# Reading the interface between a nanobody and RbfA

The starting design is a nanobody modelled against RbfA, the 30S ribosome-binding factor, with all three of its CDR loops and part of its framework in contact. Every structure here is a prediction, and every verdict on binding is computed from those structures rather than measured.

Target: MISFRMQRINRELLREISILLQSEIKDERARKAVLIEVDCSRDLSHAKVYYTTLRREDRDEVQKGLEKASKLIRAILGKQMHLRQIPELRFEYDVVEEKARKLEAVLDSIKFTEDERKEGSEKNQ

Starting nanobody: QVQLQESGGGLVQPGGSLRLSCAASGTTFGSYLLGWYRQAPGKERELVASITRGGRAQYAESVEGRFTISRDNVKNTLYLQMNSLKPEDTAMYYCRDFINQSWGQGTQVTVSS

Co-folded model of the target and the binder:
Amino acid sequence: MISFRMQRINRELLREISILLQSEIKDERARKAVLIEVDCSRDLSHAKVYYTTLRREDRDEVQKGLEKASKLIRAILGKQMHLRQIPELRFEYDVVEEKARKLEAVLDSIKFTEDERKEGSEKNQ
Amino acid sequence: QVQLQESGGGLVQPGGSLRLSCAASGTTFGSYLLGWYRQAPGKERELVASITRGGRAQYAESVEGRFTISRDNVKNTLYLQMNSLKPEDTAMYYCRDFINQSWGQGTQVTVSS
Repeated sequence: MISFRMQRINRELLREISILLQSEIKDERARKAVLIEVDCSRDLSHAKVYYTTLRREDRDEVQKGLEKASKLIRAILGKQMHLRQIPELRFEYDVVEEKARKLEAVLDSIKFTEDERKEGSEKNQ
Repeated sequence: QVQLQESGGGLVQPGGSLRLSCAASGTTFGSYLLGWYRQAPGKERELVASITRGGRAQYAESVEGRFTISRDNVKNTLYLQMNSLKPEDTAMYYCRDFINQSWGQGTQVTVSS
């Protein structure tokens, strides 16, 4: 269970990184990223920054742009945020959202099969 | 938590237009990054357009030139203008506030002759 403090830090990181990608980062590859979620460690040493892209083929170039911009992003965050330290940023393509969609489709197919076998929609769970 | 409500979907003929709206209630949008996703039956949910607070928009290749995303910060509303609609655009459309990580319930767009 993630604490309320860490949830707030994750949201603040997501907000601030999203803003500076629009306003401060000049690398057009990095600016194509759509940030989804931040998962920062409790000790603030590192943070995973999950992102997606409008085109799947842009994934590799966006990853390279984000990685190249990482030091500048941290420097700007250090001036703008009131954290004990600014975490090292690890940018990851949002595999979780894609996997979750595939899992939901499988679960829906199982659910429909159970309903048909038991007749009706009683949700014989 | 932010509640999102999409509207404006419907049945249209190929070549037609629709304008989708997404209203946030309970609070303003999380503000900096909003988007529209769509999901056709049996397919993955896909991001079709995004817009930043400053108005910078991005589009999936499949909709570029036909769809326009916009936002009205006074009305706290996100829009998707869809022109030159094709049967391939048939899907449930969802708005998303990436900062608050919120989804709406969706609005159905059906393009058929």

Numbering is sequential along each chain, not an antibody scheme. Residues belong to the nanobody unless marked as the target's.

Leu33 in CDR1 and Phe98 in CDR3 rest on a target strand, both at Val34 and Phe98 also at Ile36. Tyr32, Thr52 and Ile99 meet the target's helical Ile19, Gln22 and Arg15, respectively. In CDR2, Arg56 pairs with target Glu28, while Gln58 lies against target Lys32 and Leu54. Each design is compared with the template, the best sequence so far.

## CDR1 and its neighbours

The first edit is G30S, at a glycine with no lasting contact with RbfA. Predicted affinity decreases sharply, and the model cannot place the nanobody reliably. The contacts offer no explanation.

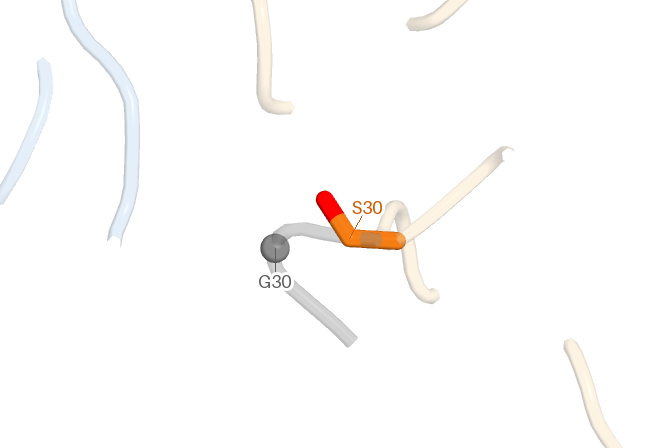
G30S, with no target residue near enough to draw; close-ups show old side chains in gray, new ones in orange and target residues in blue. In every panel, a dashed line is a polar contact in that particular model; only those that persist from model to model count as bonds in the text.

F29E replaces a phenylalanine that also has no consistent partner. This design is a far better predicted binder and becomes the template. Glu29 makes no stable contact either, so the cause is uncertain, though a negative charge may suit the nearby target Arg15.

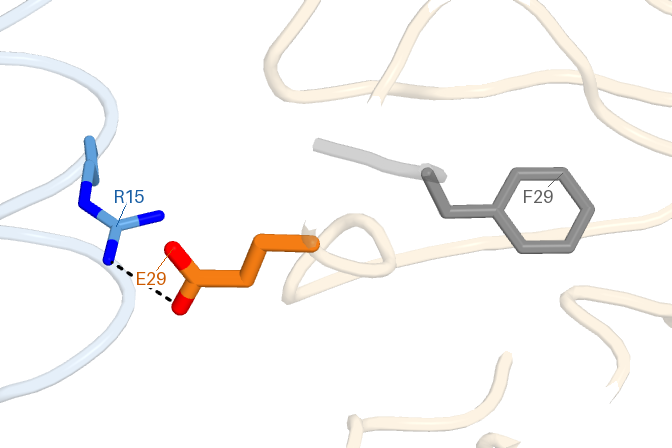
F29E beside target Arg15, with the old binder laid onto the new pose.

Next, E29F comes with T52S and Q58L. Glu29 has no fixed partner, Thr52 touches target Gln22, and Gln58 lies against target Lys32 and Leu54, hydrogen-bonding to the Lys32 backbone. The result is a much poorer predicted binder with no dependable pose. Losing Glu29 could be enough, so little can be concluded about the other edits.

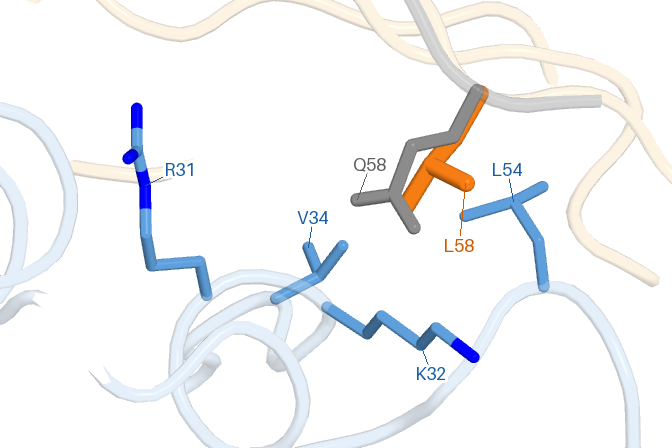
Q58L laid onto the earlier pose, with target Arg31, Lys32, Val34 and Leu54.

G30S is tried again, now beside Glu29, with the glycine still making no regular contact. Predicted affinity is essentially unchanged, and the template stays. Ser30 finds no partner, and Leu33 loses touch with target Val34. The same edit can evidently fare differently in different backgrounds.

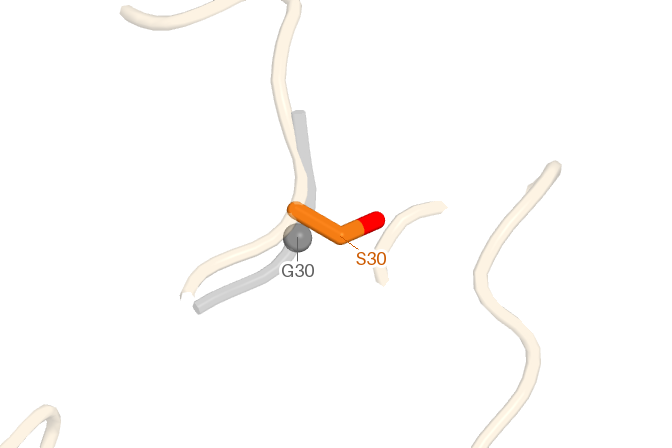
G30S, with no target residue close enough to show.

## Where the loops meet helix and strand

T52S and I99T shrink the residues touching target Gln22 and Arg15, respectively. Predicted affinity decreases. The pose shifts: Ser52 only grazes Gln22, Thr99 touches Arg15 and Ile19, and hydrogen bonds appear elsewhere, to target Arg11, Arg15 and Arg55. Those bonds may not repay the loss of nonpolar surface.

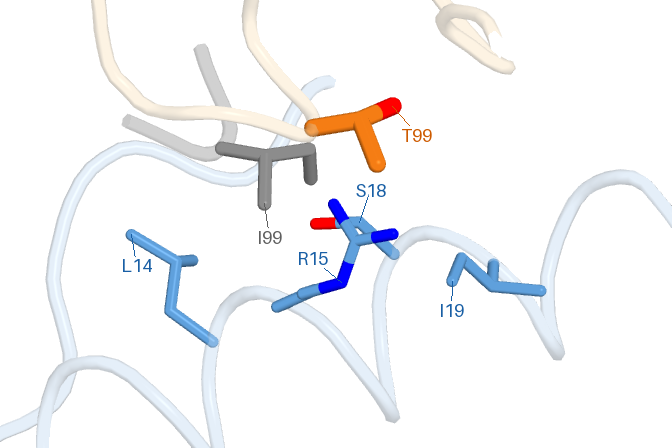
I99T among target Leu14, Arg15, Ser18 and Ile19.

E29F, L33F and F98L alter the unpartnered Glu29 and both residues covering target Val34, with Phe98 also covering Ile36. This is a far poorer predicted binder, and its placement is uncertain. Reshaping the hydrophobic contact may hurt, but the return of Phe29 confounds that reading.

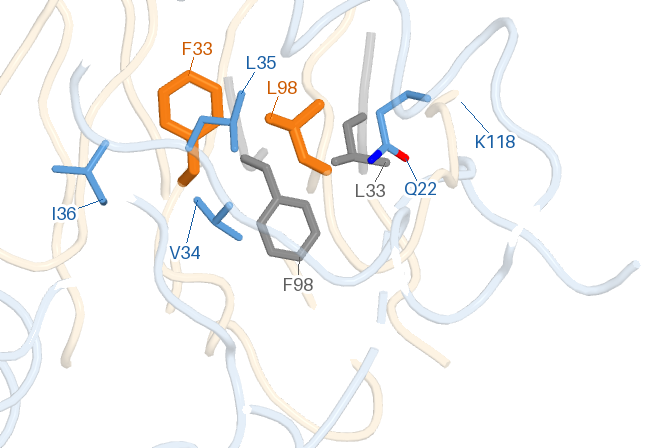
F98L and L33F with target Gln22, Val34, Leu35, Ile36 and Lys118.

T28D puts an acid at a CDR1 position with no persistent contact. Predicted affinity holds about level, and the edit is not kept. Asp28 engages nothing consistently, although Glu44 now touches target Ala100. Extra negative charge in this loop is not automatically useful.

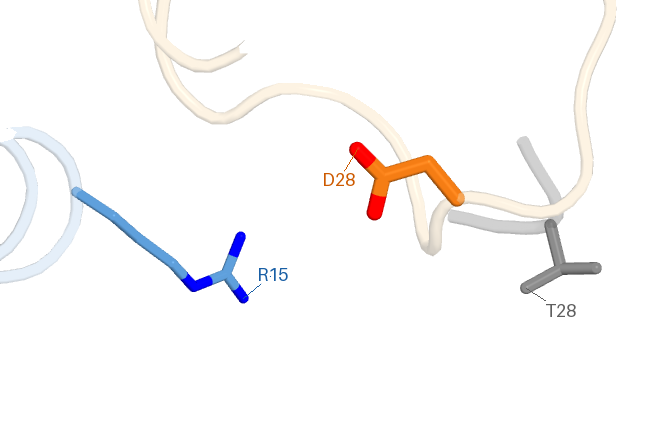
T28D near target Arg15.

Another design combines E29F with F98N and I99L. Glu29 lacks a partner, Phe98 covers target Val34 and Ile36, and Ile99 meets target Arg15. Predicted affinity decreases steeply, leaving no trustworthy pose. Asparagine seems ill suited to a hydrophobic patch, but again the loss of Glu29 could be responsible.

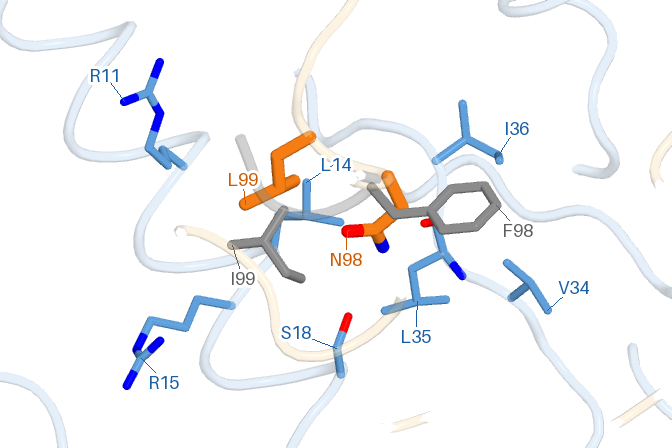
F98N and I99L laid onto the earlier pose, with target Arg11, Leu14, Arg15, Ser18 and Val34 to Ile36.

G30S, L33E and Q101N change the contact-free Gly30, Leu33 on target Val34, and Gln101 on target Leu14. Together they give a better predicted binder, and all three enter the template. Glu33 still touches Val34, presumably through its methylene groups, while Ser30 and Asn101 have no firm partners. Ile99 now reaches target Leu14, Arg96 meets target Ile36, and the Tyr59 backbone hydrogen-bonds to target Arg55, though Leu47 leaves Val34. The gain may reflect this resettling and cannot be assigned to one edit.

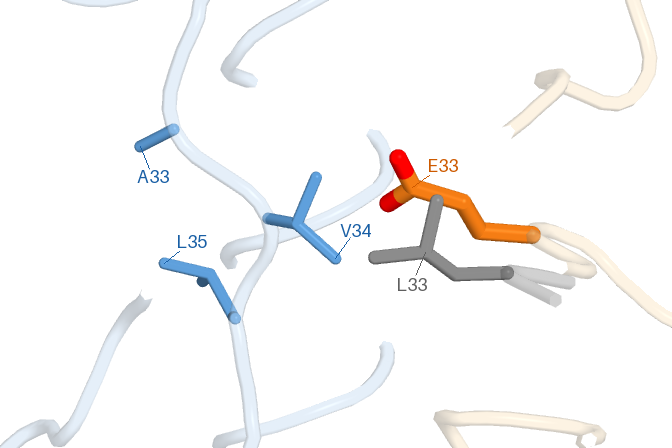
L33E beside target Ala33, Val34 and Leu35.

## CDR2 and the adjoining helix

Y59F removes a hydroxyl from the residue whose backbone bonds to target Arg55. The design is a much poorer predicted binder. The pose moves and that bond disappears, along with the Glu64 salt bridge to Arg55, the Tyr32 contact with target Gln22 and the Glu33 contact with target Val34. Phenylalanine has the same backbone, so the effect is probably indirect, perhaps through how the hydroxyl supports the loop.

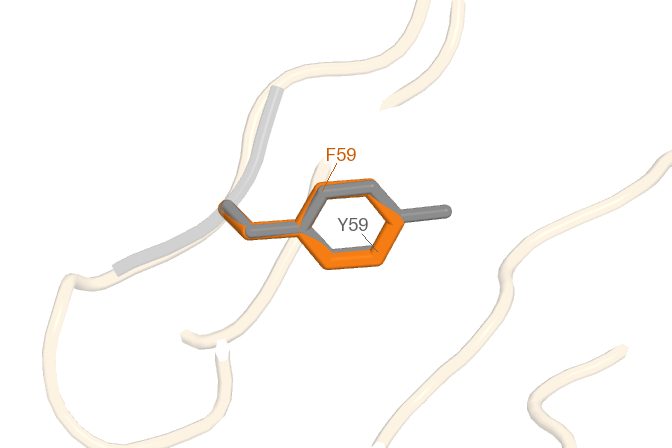
Y59F, with the old binder laid onto the new pose and no target residue within drawing range.

Y32I and G54D come together. Tyr32 lies along target Ser18, Ile19 and Gln22, whereas Gly54 has no regular contact. Predicted affinity increases, and both edits are carried forward. Ile32 touches target Arg15, Ser18 and Ile19, the backbones of Ile32 and Arg53 both hydrogen-bond to Gln22, and Asp54 just brushes it. A smaller side chain at 32 may let the loops settle closer to the helix, though Asp54 could contribute.

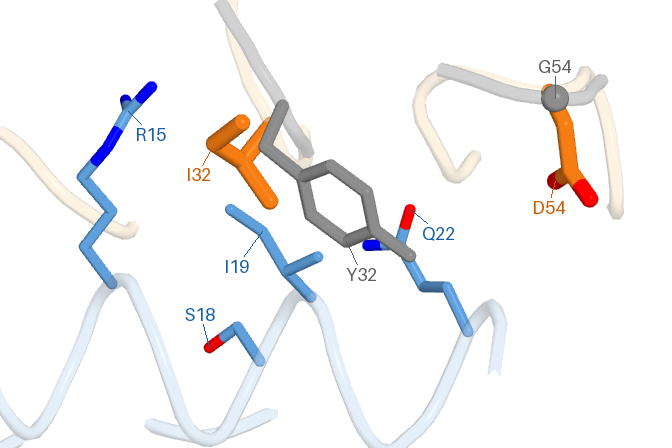
Y32I and G54D with target Arg15, Ser18, Ile19 and Gln22.

In this template Glu29 forms a salt bridge with target Arg15. E29K reverses its charge, while I32V trims the residue lying along the helix. There is no appreciable change in predicted affinity, so the template stands. Val32 keeps the isoleucine's contacts, and Lys29 sits near the like-charged Arg15. The salt bridge thus looks dispensable, and the earlier gain may owe more to removing phenylalanine than to adding an acid.

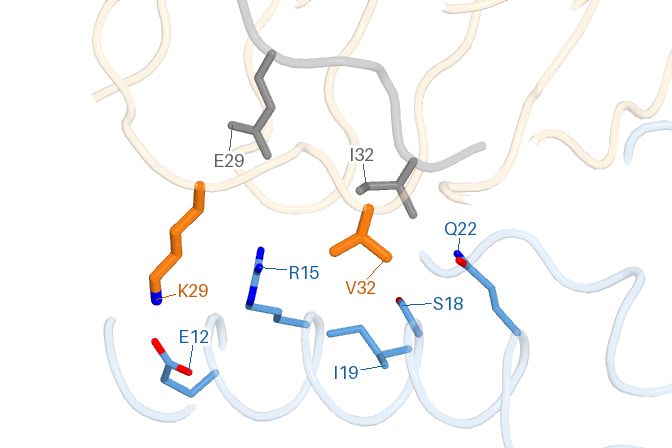
I32V and E29K with target Glu12, Arg15, Ser18, Ile19 and Gln22.

R56S removes an arginine that pairs with target Glu28 but also lies against the positive target Arg31. The design is about as good a predicted binder as the template, which is retained. Ser56 has no lasting contact, Ile32 leaves target Arg15, and the Arg53 bond to target Gln22 goes. Attraction and repulsion at position 56 may roughly cancel.

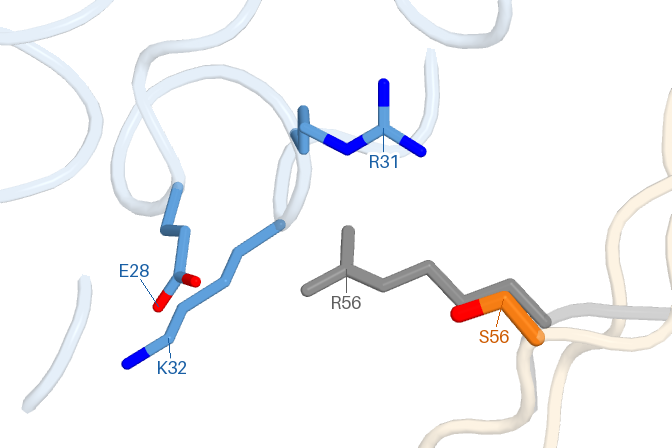
R56S near target Glu28, Arg31 and Lys32.

## Around target Val34 and Leu54

S50G, R96H and F98L alter a serine that skims target Val34 and Leu54, an arginine paired with target Glu97, and the phenylalanine over target Val34 and Ile36. Predicted affinity decreases greatly. No reliable pose emerges, and this design cannot separate the three effects.

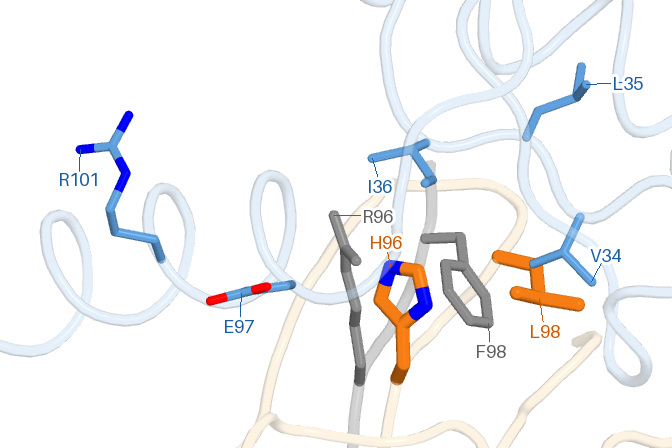
F98L and R96H with target Val34 to Ile36, Glu97 and Arg101.

E33Y and F98N replace both residues on target Val34, including the ring that reaches Ile36. The pair makes a far poorer predicted binder. Tyr33 touches target Ser18 and Leu35 and bonds to the target's Ala33 backbone, while Asn98 bonds to the Leu35 backbone. Neither covers Val34 now, suggesting that hydrogen bonds are a poor substitute for burying this patch.

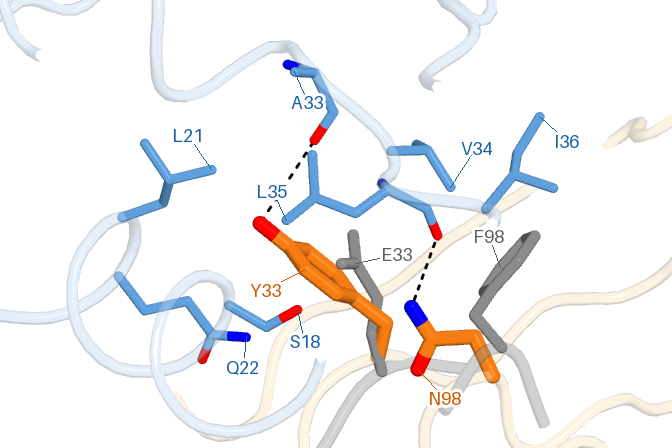
E33Y and F98N with target Ser18, Leu21, Gln22 and Ala33 to Ile36.

S50G alone removes the small side chain that skims target Val34 and Leu54. Predicted affinity again decreases sharply, with no settled pose. So light a contact hardly explains this; glycine may loosen the base of CDR2. This edit could account for the earlier triple's result by itself.

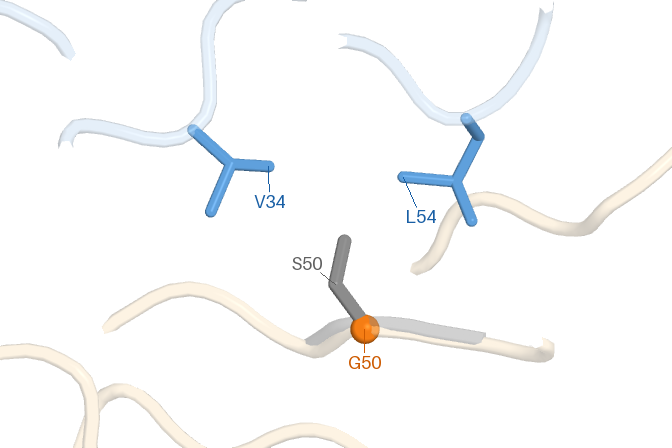
S50G laid onto the earlier pose, near target Val34 and Leu54.

Q58Y swaps the glutamine that touches target Lys32 and Leu54 and bonds to the Lys32 backbone. A poorer predicted binder results. Tyr58 keeps both packing contacts but loses the hydrogen bond, which probably needs the amide's reach and geometry.

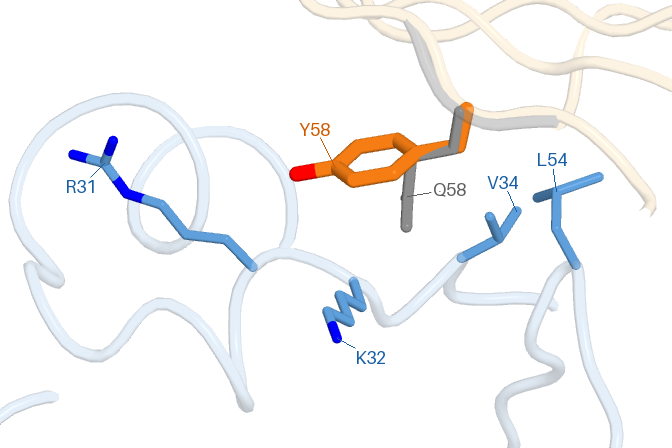
Q58Y with target Arg31, Lys32, Val34 and Leu54.

## The arginines and their surroundings

R56L and R96V remove the partners of target Glu28 and Glu97, and I99Y enlarges the residue on target Leu14 and Arg15. Predicted affinity decreases markedly. In a shifted pose, Leu56 only grazes target Arg31, Val96 has no partner, Tyr99 additionally reaches target Arg11, and the Arg53 bond to target Gln22 is lost. Since Arg56 was replaceable by serine, suspicion falls more on the lost Glu97 salt bridge or the bulky tyrosine.

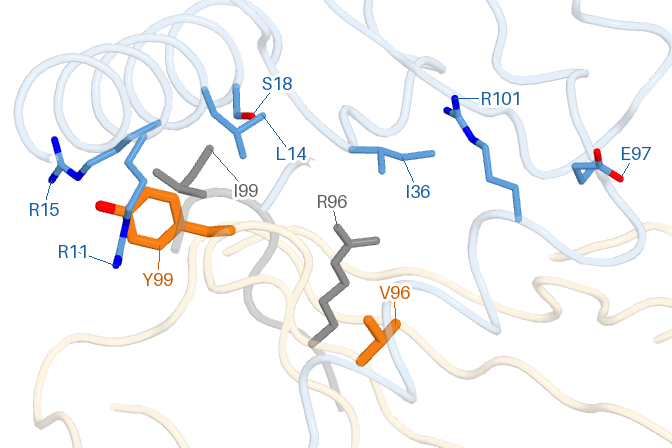
I99Y and R96V with target Arg11, Leu14, Arg15, Ser18, Ile36, Glu97 and Arg101.

R56K, Q58T and Y59R change the partner of target Glu28, the glutamine bonded to target Lys32, and a tyrosine now lightly touching target Leu54 and Arg55. This is a much poorer predicted binder that the model cannot dock with confidence. Single edits at 58 and 59 have each been costly, making those positions the likelier causes.

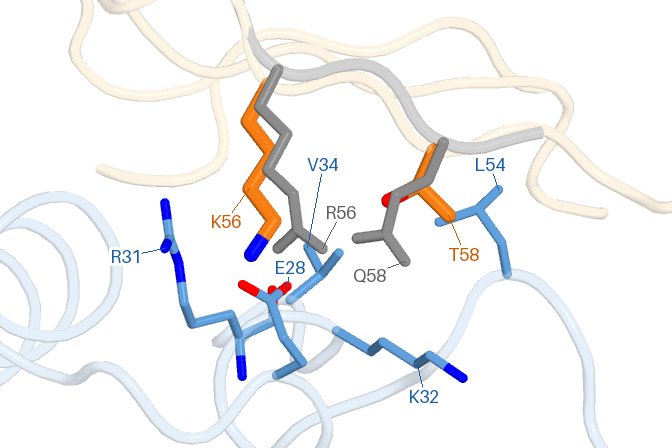
Q58T and R56K laid onto the earlier pose, with target Glu28, Arg31, Lys32, Val34 and Leu54.

## What RbfA wants from a binder

The best design carries F29E, G30S, Y32I, L33E, G54D and Q101N. It is a far better predicted binder than the start, with a confidently modelled interface.

Final nanobody: QVQLQESGGGLVQPGGSLRLSCAASGTTESSIELGWYRQAPGKERELVASITRDGRAQYAESVEGRFTISRDNVKNTLYLQMNSLKPEDTAMYYCRDFINNSWGQGTQVTVSS

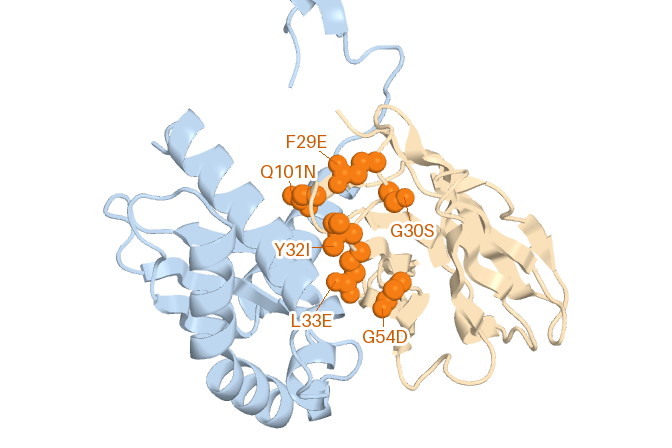
The final complex, with the target pale blue, the binder pale orange and side chains that differ from the start as orange spheres.

The predictions favor hydrophobic cover for target Val34 and Ile36, supplied by Phe98 with Glu33 alongside. Along the helix from target Leu14 to Gln22, they favor compact branched side chains: isoleucine or valine at 32, threonine at 52 and isoleucine at 99. Arg96 pairs with target Glu97 and seems worth keeping. Support for these choices comes from combined edits, so it is tentative.

Single edits give firmer evidence for Ser50, the Gln58 amide that bonds to target Lys32, and Tyr59 near target Arg55. Position 29 accepts glutamate or, alongside Val32, lysine, and the salt bridges from 29 and 56 appear optional. The predictions argue against phenylalanine at 29 or 59, glycine at 50, tyrosine at 58, and trading the nonpolar cover on target Val34 for hydrogen bonds.